# Side-chain swaps in a minibinder against a Tsukamurella histidine phosphatase family protein

The target is a histidine phosphatase family protein from Tsukamurella.

Target sequence: MTVLALMRHGEAGMSIPDEVRPITENGRYQARRSAEWLAEQGLEPDHALVSFARRTVETFHATGLRCPMTATEELYECPGRRVLDEINGVPGDVPVLLVVAHFPGLPEAAAELDPRAELPGFSPGTVVLLDLDDGPATPGSGRLRAWFTP

Starting binder sequence: MSEEFLKKIKALRNWTVKSYVGSGKSDKETREKYQAIDEMLDAGELYAGHKLTEEEIEVLEGILKELEKYKDDEVVKPLMKLIREKIEASKQ

Co-folded model of the target and the binder:
């Protein structure tokens, strides 16, 4: 059984091109607060899947988490199905999996995993926790546990 | 001024997620609409803490132009109104 943490990148500046937009000072604070909240939930991510965009990579580093991370272009502003595909590409037995990515893929993935969940607005830095059933992450295979917006 | 504005932005973010997820749609036009909504929410939040500069107004007006084709949408309409009010207040 895996605990899935879906985290949207922290607040980012408005610059061009999109993929190199950096997080702001507030974005760094948001990432740290969300990591502190994960620790309060008794969770330490064992692996992180991170979109290759500057803002998502900077968000992960700002959390201070030291787990192995995989940066991939497949999570860059992708649909929720792609998020699930990337999750399913991780070898089994990752007790706590963190995904750092974007709107709208994250709420789409959460809704596919738990169609009855009342999801938060996914403002920057928001982290959503889902309990995943054993086996592949498929529609209906998760349940919303909690969320935090910094 | 900024606390009330941020509260409205956060309410619109919640509604945006409920609307998008509730639609059950993921076609290109729907995704583009919600990405433009999200871009505006991000810019609004980023600029919330101060009086808008002329450069920031240009950014917001550019996104308003993108949203114009969705102006009858239930989330877009109040969002555009909120942003226009912020712009107008900054010109006083």
């Amino acid at each position: 059984m895996t605990v899935l943490a879906l985290m949207r990148h922290g607040e980012a500046g408005m610059s061009i091109p999109d993929e190199v937009r950096p997080i702001t000072e507030n974005g760094r604070y948001q990432a740290r607060r969300s990591a502190e909240w994960l620790a309060e939930q008794g969770l330490e991510p064992d692996h992180a899947l991170v979109s290759f965009a500057r803002r998502t990579v900077e968000t992960f580093h700002a959390t201070g988490l030291r787990c192995p991370m995989t940066a991939t272009e497949e999570l860059y502003e992708c649909p929720g199905r792609r998020v699930l595909d990337e999750i399913n590409g991780v070898p089994g037995d990752v007790p706590v999996l963190l995904v750092v990515a974007h709107f709208p893929g994250l709420p789409e993935a959460a809704a596919e995993l738990d169609p009855r969940a009342e999801l938060p607005g996914f403002s920057p830095g928001t982290v959503v926790l889902l309990d995943l059933d054993d086996g592949p992450a498929t529609p209906g295979s998760g349940r919303l546990r909690a969320w935090f917006t910094p | 001024m900024s606390e009330e504005f941020l509260k409205k932005i956060k309410a619109l973010r919640n509604w945006t997620v409920k609307s998008y997820v509730g639609s059950g749609k993921s076609d290109k036009e729907t995704r583009e609409k919600y990405q433009a909504i999200d871009e505006m929410l991000d810019a609004g939040e980023l600029y919330a803490g101060h009086k808008l500069t002329e450069e920031e107004i240009e950014v917001l007006e550019g996104i308003l132009k993108e949203l114009e084709k969705y102006k009858d949408d239930e989330v877009v309409k109040p969002l555009m109104k909120l942003i226009r009010e912020k712009i107008e207040a900054s010109k006083q």

Every structure and effect below is a computed prediction, with no laboratory measurement behind it.

## Round 1: D38Y/D42L

Binder D38 and D42, in helix 2, both form salt bridges with target R8, and D38 also lies against target F103. Predicted binding is sharply reduced, so the starting design remains the parent sequence. The variant cannot be placed reliably on the target. Bulkier, more hydrophobic side chains probably suit the charged R8 poorly, though the two swaps cannot be separated.

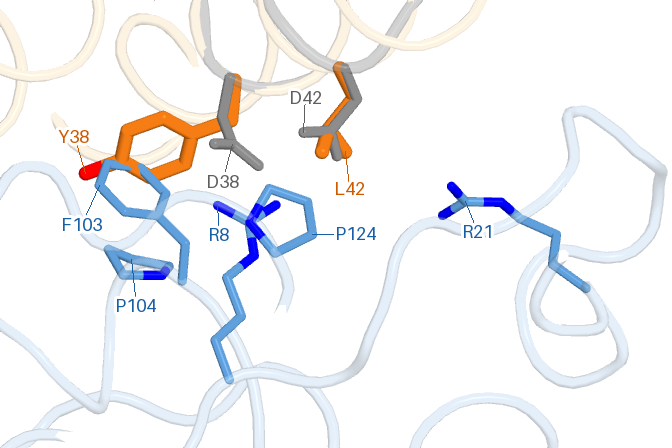
D38Y/D42L laid onto the parent's pose near target R8 and F103, with old side chains gray, new ones orange and target residues blue. Dashes in these pictures mark polar contacts in a single prediction; the discussion ignores those that don't recur across predictions.

## Round 2: W15E/E39D

Binder W15, in helix 1, has no stable target contact, and E39, in helix 2, only grazes target M14. Predicted affinity rises, and this variant becomes the parent sequence. Neither new residue holds a contact, while binder E45 now sits near the like-charged target E11. The contacts do not explain the gain.

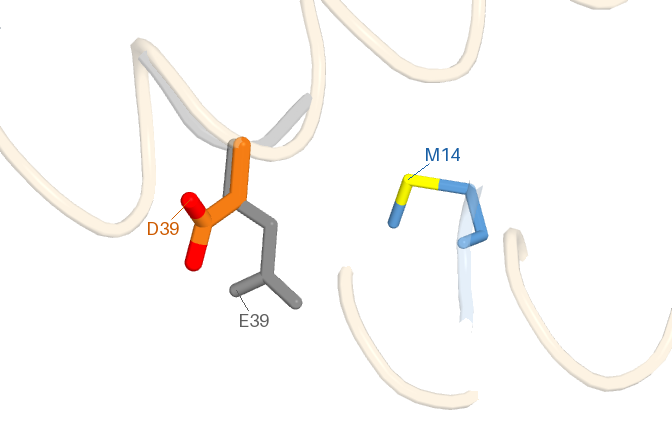
E39D beside target M14.

## Round 3: Y20R/Y34E

Binder Y20, in helix 1, rests against target P104 and E108, and Y34, in helix 2, against target F103. The variant is predicted to bind far worse and is dropped. No dependable complex emerges. Replacing both rings with charged side chains likely removes cover from the nonpolar F103 and P104.

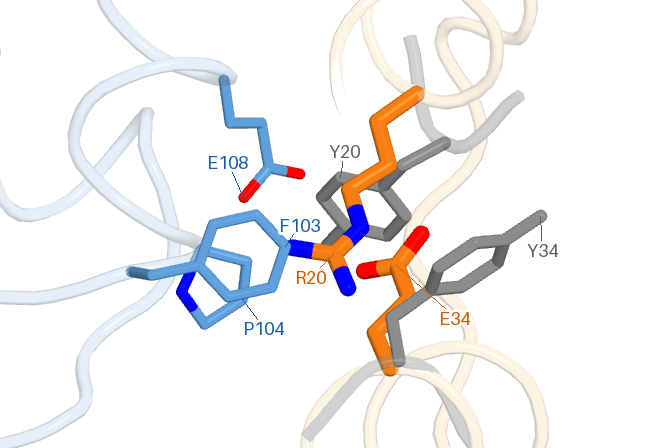
Y20R/Y34E laid onto the parent's pose, with target F103, P104 and E108.

## Round 4: T16I/Y20T

In helix 1, binder T16 touches target F103, while Y20 covers target P104 and E108. Predicted affinity falls steeply, and the parent sequence stays. The binder's position is again uncertain. Threonine is probably too short to replace the tyrosine ring, although T16I may also contribute.

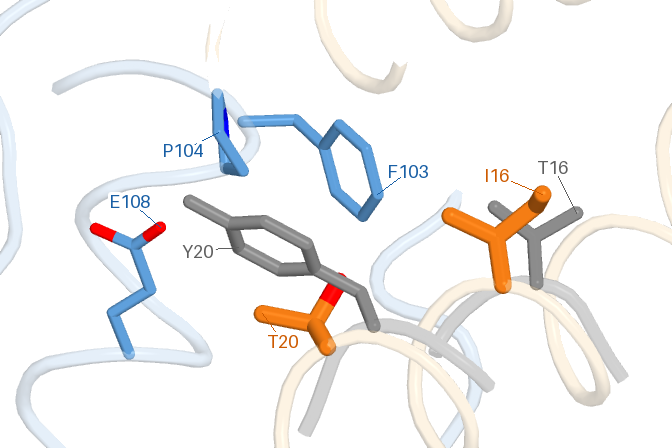
T16I/Y20T near target F103, P104 and E108.

## Round 5: V17M/I87L

Binder V17, in helix 1, sits against target G121; I87, in helix 4, makes no lasting target contact. The pair is predicted to impair binding severely and is discarded.

M17 reaches target F103, P107 and F122 as well as G121, but binder N14 loses its hydrogen bond to the G121 backbone. Binder E45 also leaves target E11. The longer methionine may displace helix 1 from the target loop, with I87L's share unknown.

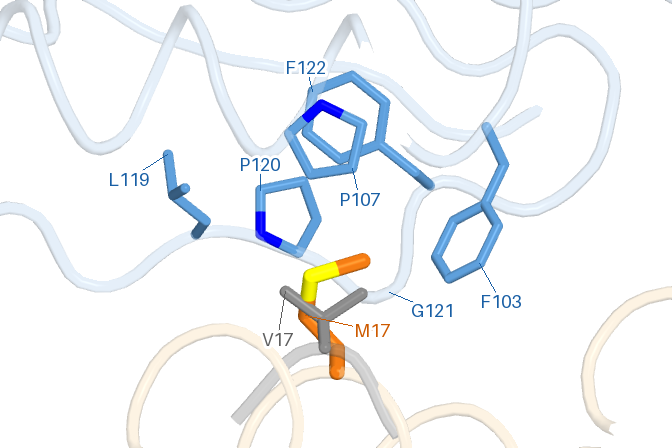
V17M among target F103, P107, G121 and F122.

## Round 6: A36L/M80I

Neither binder A36, in helix 2, nor M80, in helix 4, contacts the target consistently. Predicted binding is improved, and both swaps enter the parent sequence. The new residues also stay off the target, and binder Y34 loses its close contact with target F103. Better packing within the binder is possible, but the interface offers no explanation.

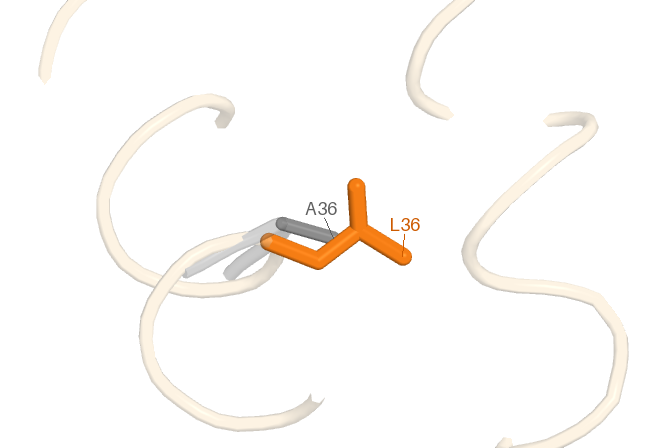
A36L, with no target residue close enough to draw.

## Round 7: Q35I/L67A

Binder Q35, in helix 2, brushes target F103 and P104, whereas L67, in helix 3, has no stable target contact. Predicted affinity is much lower, so neither swap is kept.

I35 lies against target E77 and P104, and binder R31 also reaches P104. These added contacts do not account for the loss. Shortening leucine to alanine may instead leave a cavity between the binder's helices.

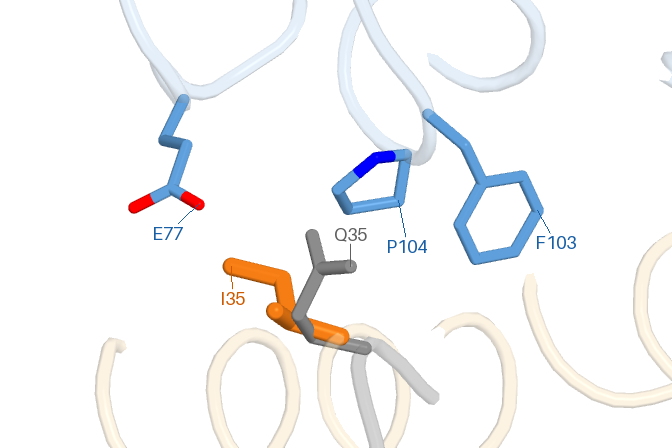
Q35I near target E77, F103 and P104.

## Round 8: K10A/Q35I

Binder K10, in helix 1, has no regular target partner, and Q35 lightly touches target F103 and P104. Predicted binding is essentially unchanged, and the parent sequence is retained.

I35 again meets target E77 and P104, while binder R31 gains target P104 and binder V59 gains target M14. Isoleucine appears tolerated here, which points to L67A as the likelier cause in round 7.

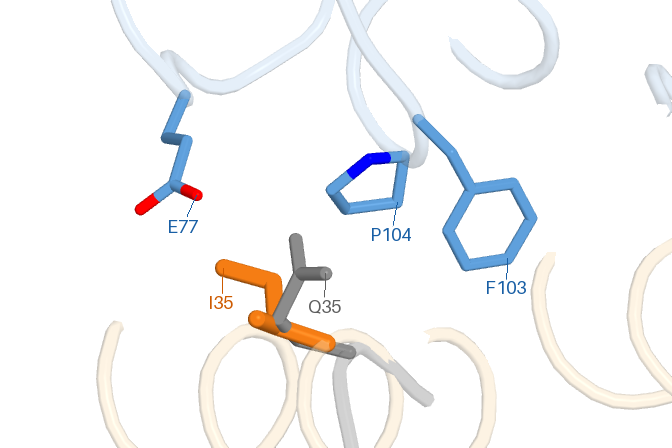
Q35I with target E77, F103 and P104.

## Round 9: E32K/Q35I

The glutamine swap now accompanies a charge reversal at binder E32, a helix 2 residue without stable target contacts. Predicted affinity stays about level, and the variant is not adopted.

K32 finds no partner, and I35 repeats its contacts. Binder R31, Y34 and V59 gain target P104, F103 and M14, respectively, while binder L46 loses M14. Extra packing again brings no evident benefit.

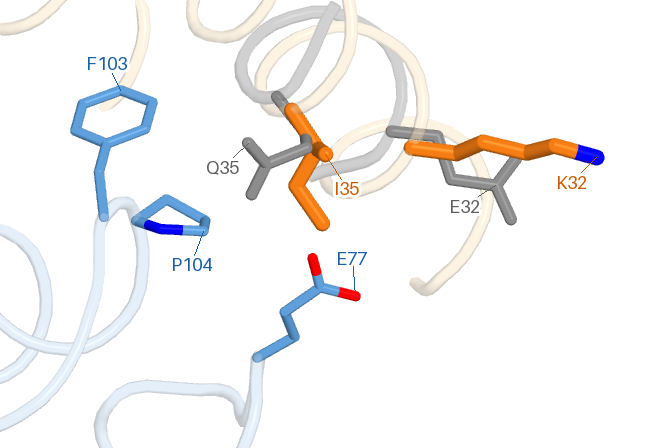
E32K/Q35I, shown with target E77, F103 and P104.

## Round 10: N14A/Y20R

Binder N14 hydrogen-bonds to the backbone of target G121. Binder Y20 covers target P104 and E108 and hydrogen-bonds to the latter. Predicted binding is greatly reduced, and the parent sequence stands.

A14 only skims G121. R20 forms a salt bridge with E108 and touches target F103 but leaves P104, and binder S26 loses its hydrogen bond to E108. Binder V21 and Y34 gain target P107 and F103, respectively. The new contacts apparently cannot make up for the lost ring and hydrogen bonds.

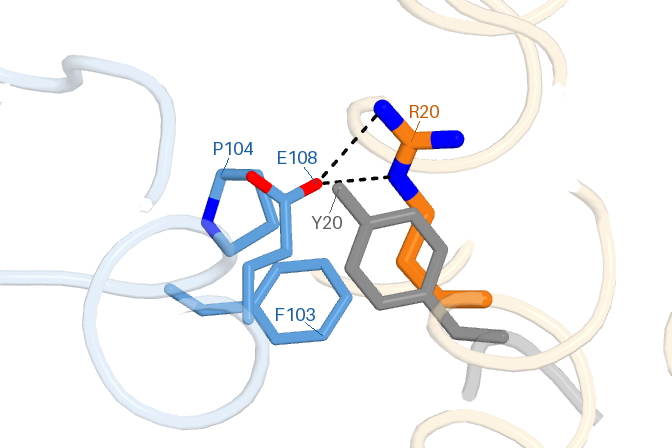
Y20R beside target F103, P104 and E108.

## Round 11: A43L/L46N

In helix 2, binder A43 sits against target M14, and L46 spans target E11, G13 and M14. The variant is predicted to bind much worse and is set aside.

L43, though larger, makes only faint contact with M14. N46 keeps E11 and hydrogen-bonds to the backbone of target A12, but gives up G13 and M14. At target E108, binder R31 gains a salt bridge and binder S26 loses its hydrogen bond. Poorer nonpolar packing along the E11–M14 loop is a likely cause.

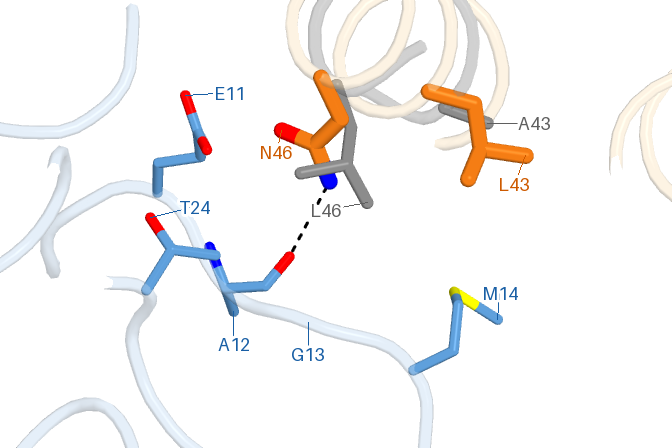
A43L/L46N along target E11, A12, G13 and M14.

## Round 12: K51P/L67A

Binder K51, in a loop, and L67, in helix 3, both lack lasting target contacts. Predicted affinity drops sharply, leaving the parent sequence in place.

Neither replacement engages the target, and the only new contact joins binder V59 to target M14. A second large loss with L67A suggests that the leucine supports the binder's fold, although proline may also strain the loop.

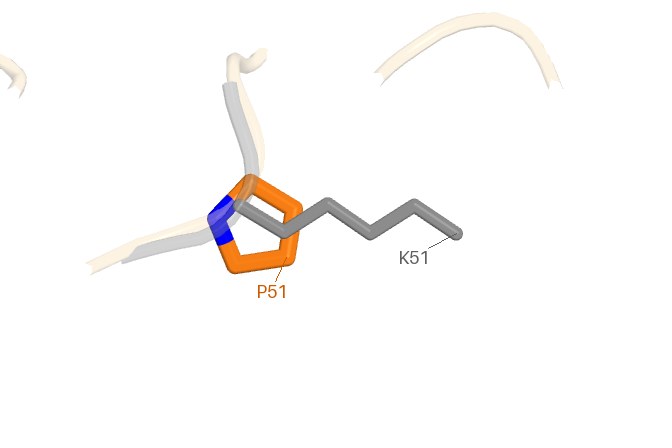
K51P, with no target residue near enough to show.

## Round 13: R31K/L46A

Binder R31, in helix 2, leans on target P79, and L46 covers target E11, G13 and M14. These swaps are predicted to impair binding heavily and are not carried forward.

K31 holds no target contact, A46 just grazes target E11 and A12, and binder S26 loses its hydrogen bond to target E108. Both replacements are shorter and probably fail to reach the surfaces their predecessors covered.

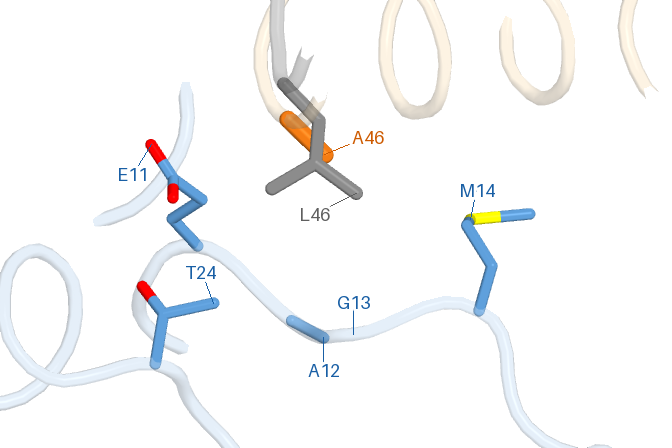
L46A facing target E11, A12, G13 and M14.

## Round 14: D38N/V59F

Binder D38 pairs with target R8 and touches target F103, while V59, in helix 3, brushes target M14. Predicted binding is about the same, so the parent sequence is kept.

N38 retains F103 but loses the salt bridge, and F59 settles against M14. A similarly sized polar residue may suffice at position 38, or the phenylalanine may offset a loss.

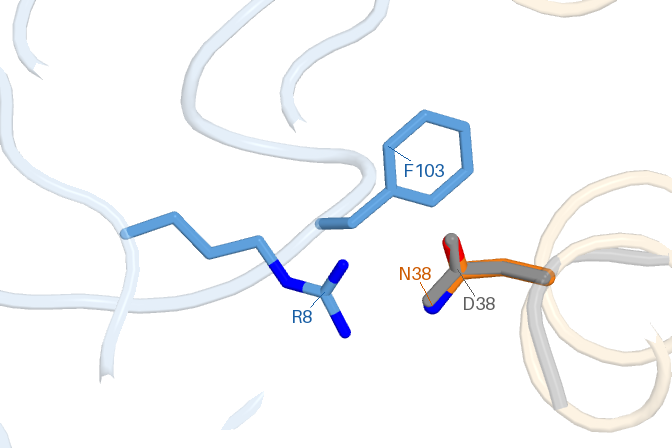
D38N near target R8 and F103.

## Round 15: Y34H/L46N

Binder Y34 now touches target F103 only lightly, whereas L46 lies across target E11, G13 and M14. Predicted affinity is far lower, and the variant is dropped. It has no reliably modelled position on the target. As in rounds 11 and 13, losing the leucine's nonpolar bulk is a plausible cause, though Y34H may contribute.

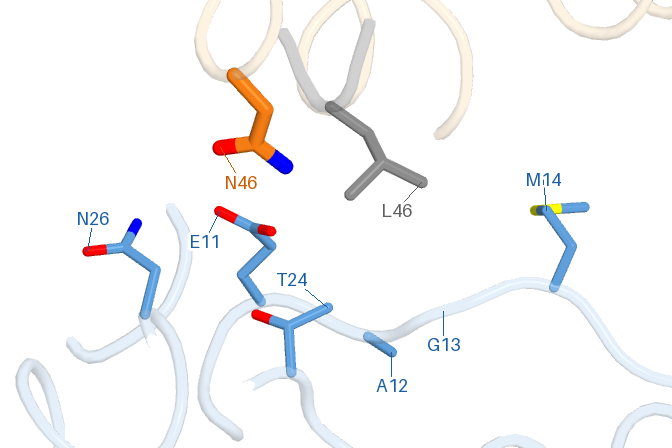
L46N by target E11, A12, G13 and M14.

## Round 16: E15M/M40G/G49H

Binder E15 in helix 1, M40 in helix 2 and G49 in a loop have no consistent target contacts. Predicted affinity shows little change, and the parent sequence remains. The replacements also stay clear of the target, which probably explains why they are tolerated together.

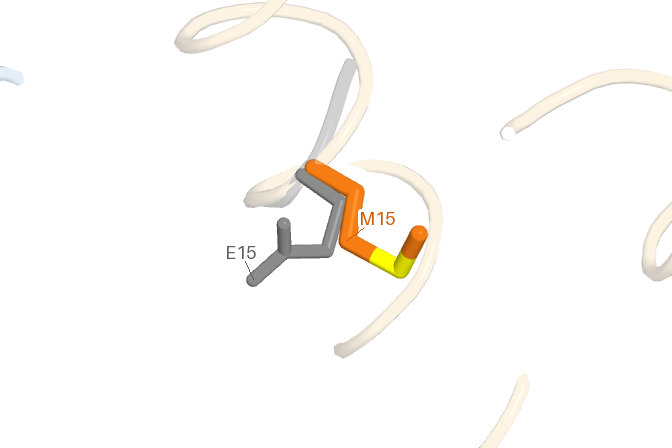
E15M, with no target residue within drawing range.

## Round 17: M1S/E32K/M40G

Binder M1, at the N-terminus, and E32 and M40, in helix 2, all lack stable target contacts. The variant is predicted to bind better and becomes the parent sequence.

None of the new residues engages the target, but binder V59 now rests against target M14. That contact also appeared in variants without a gain, so it is a weak explanation. E32K and M40G each occurred in neutral combinations, and no single swap can be credited.

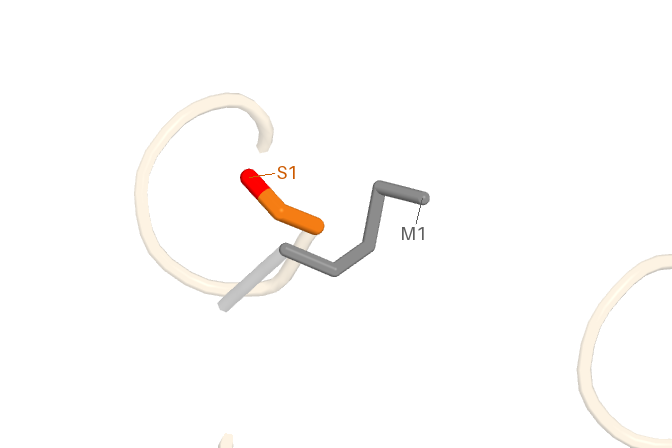
M1S, with no target residue close enough to appear.

## Round 18: R13L/V17I/D38L

Binder R13, in helix 1, contacts target G121 and S123 and lies near the like-charged target R8. Binder V17 touches G121, and D38 meets R8 and target F103. Predicted binding is severely reduced, and the parent sequence is retained.

The complex can no longer be modelled with confidence. Crowding at G121 and a hydrophobic residue beside R8 would echo rounds 5 and 1, but the three effects cannot be separated.

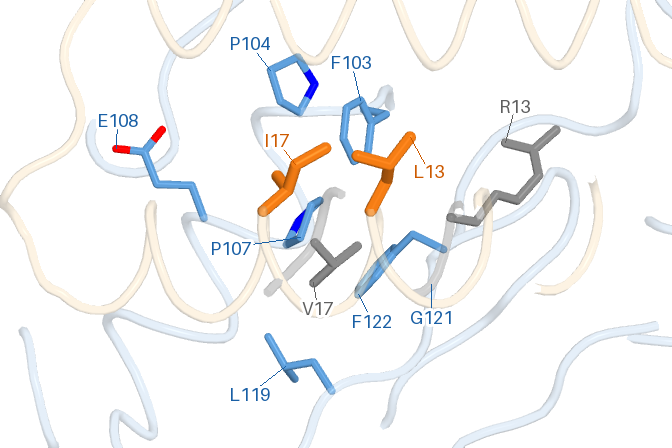
R13L and V17I laid onto the parent's pose, with target F103, L119, G121 and F122.

## The best design

The round 17 variant is best overall, with a confidently modelled interface and much higher predicted affinity than the start. It carries M1S/W15E/E32K/A36L/E39D/M40G/M80I, all at positions without stable target contacts in this design.

Final binder sequence: SSEEFLKKIKALRNETVKSYVGSGKSDKETRKKYQLIDDGLDAGELYAGHKLTEEEIEVLEGILKELEKYKDDEVVKPLIKLIREKIEASKQ

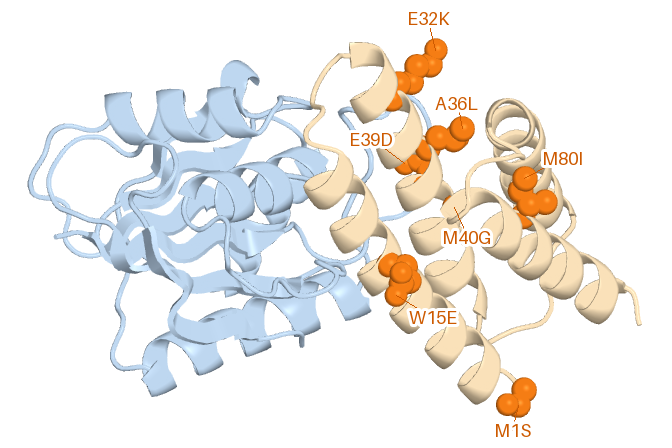
The final complex, with the target pale blue, the binder pale orange and side chains that differ from the start as orange spheres.

## What the predictions favor for this target

Along helix 1, the predictions favor binder Y20, whose ring covers target P104 and whose hydroxyl shares target E108 with binder S26. The target's G121 loop suits a compact V17 and a hydrogen-bond donor, N14, with binder R13 alongside. Binder T16 and V21 add close packing at target F103 and A111.

Along helix 2, target R8 suits small polar partners, here the acidic D38 and D42, although N38 is tolerated alongside V59F. The target's E11–M14 loop favors nonpolar cover from binder L46, a small A43 and V59 of helix 3, while the long binder R31 reaches target P79.

Since every variant combines swaps, these preferences are inferences. The predictions argue against replacing Y20 or L46 with charged, polar or smaller residues, enlarging V17, placing hydrophobic bulk beside target R8, and trimming binder L67. Added contacts alone do not reliably raise predicted affinity; the gains come from preserving the main interface while varying positions outside it.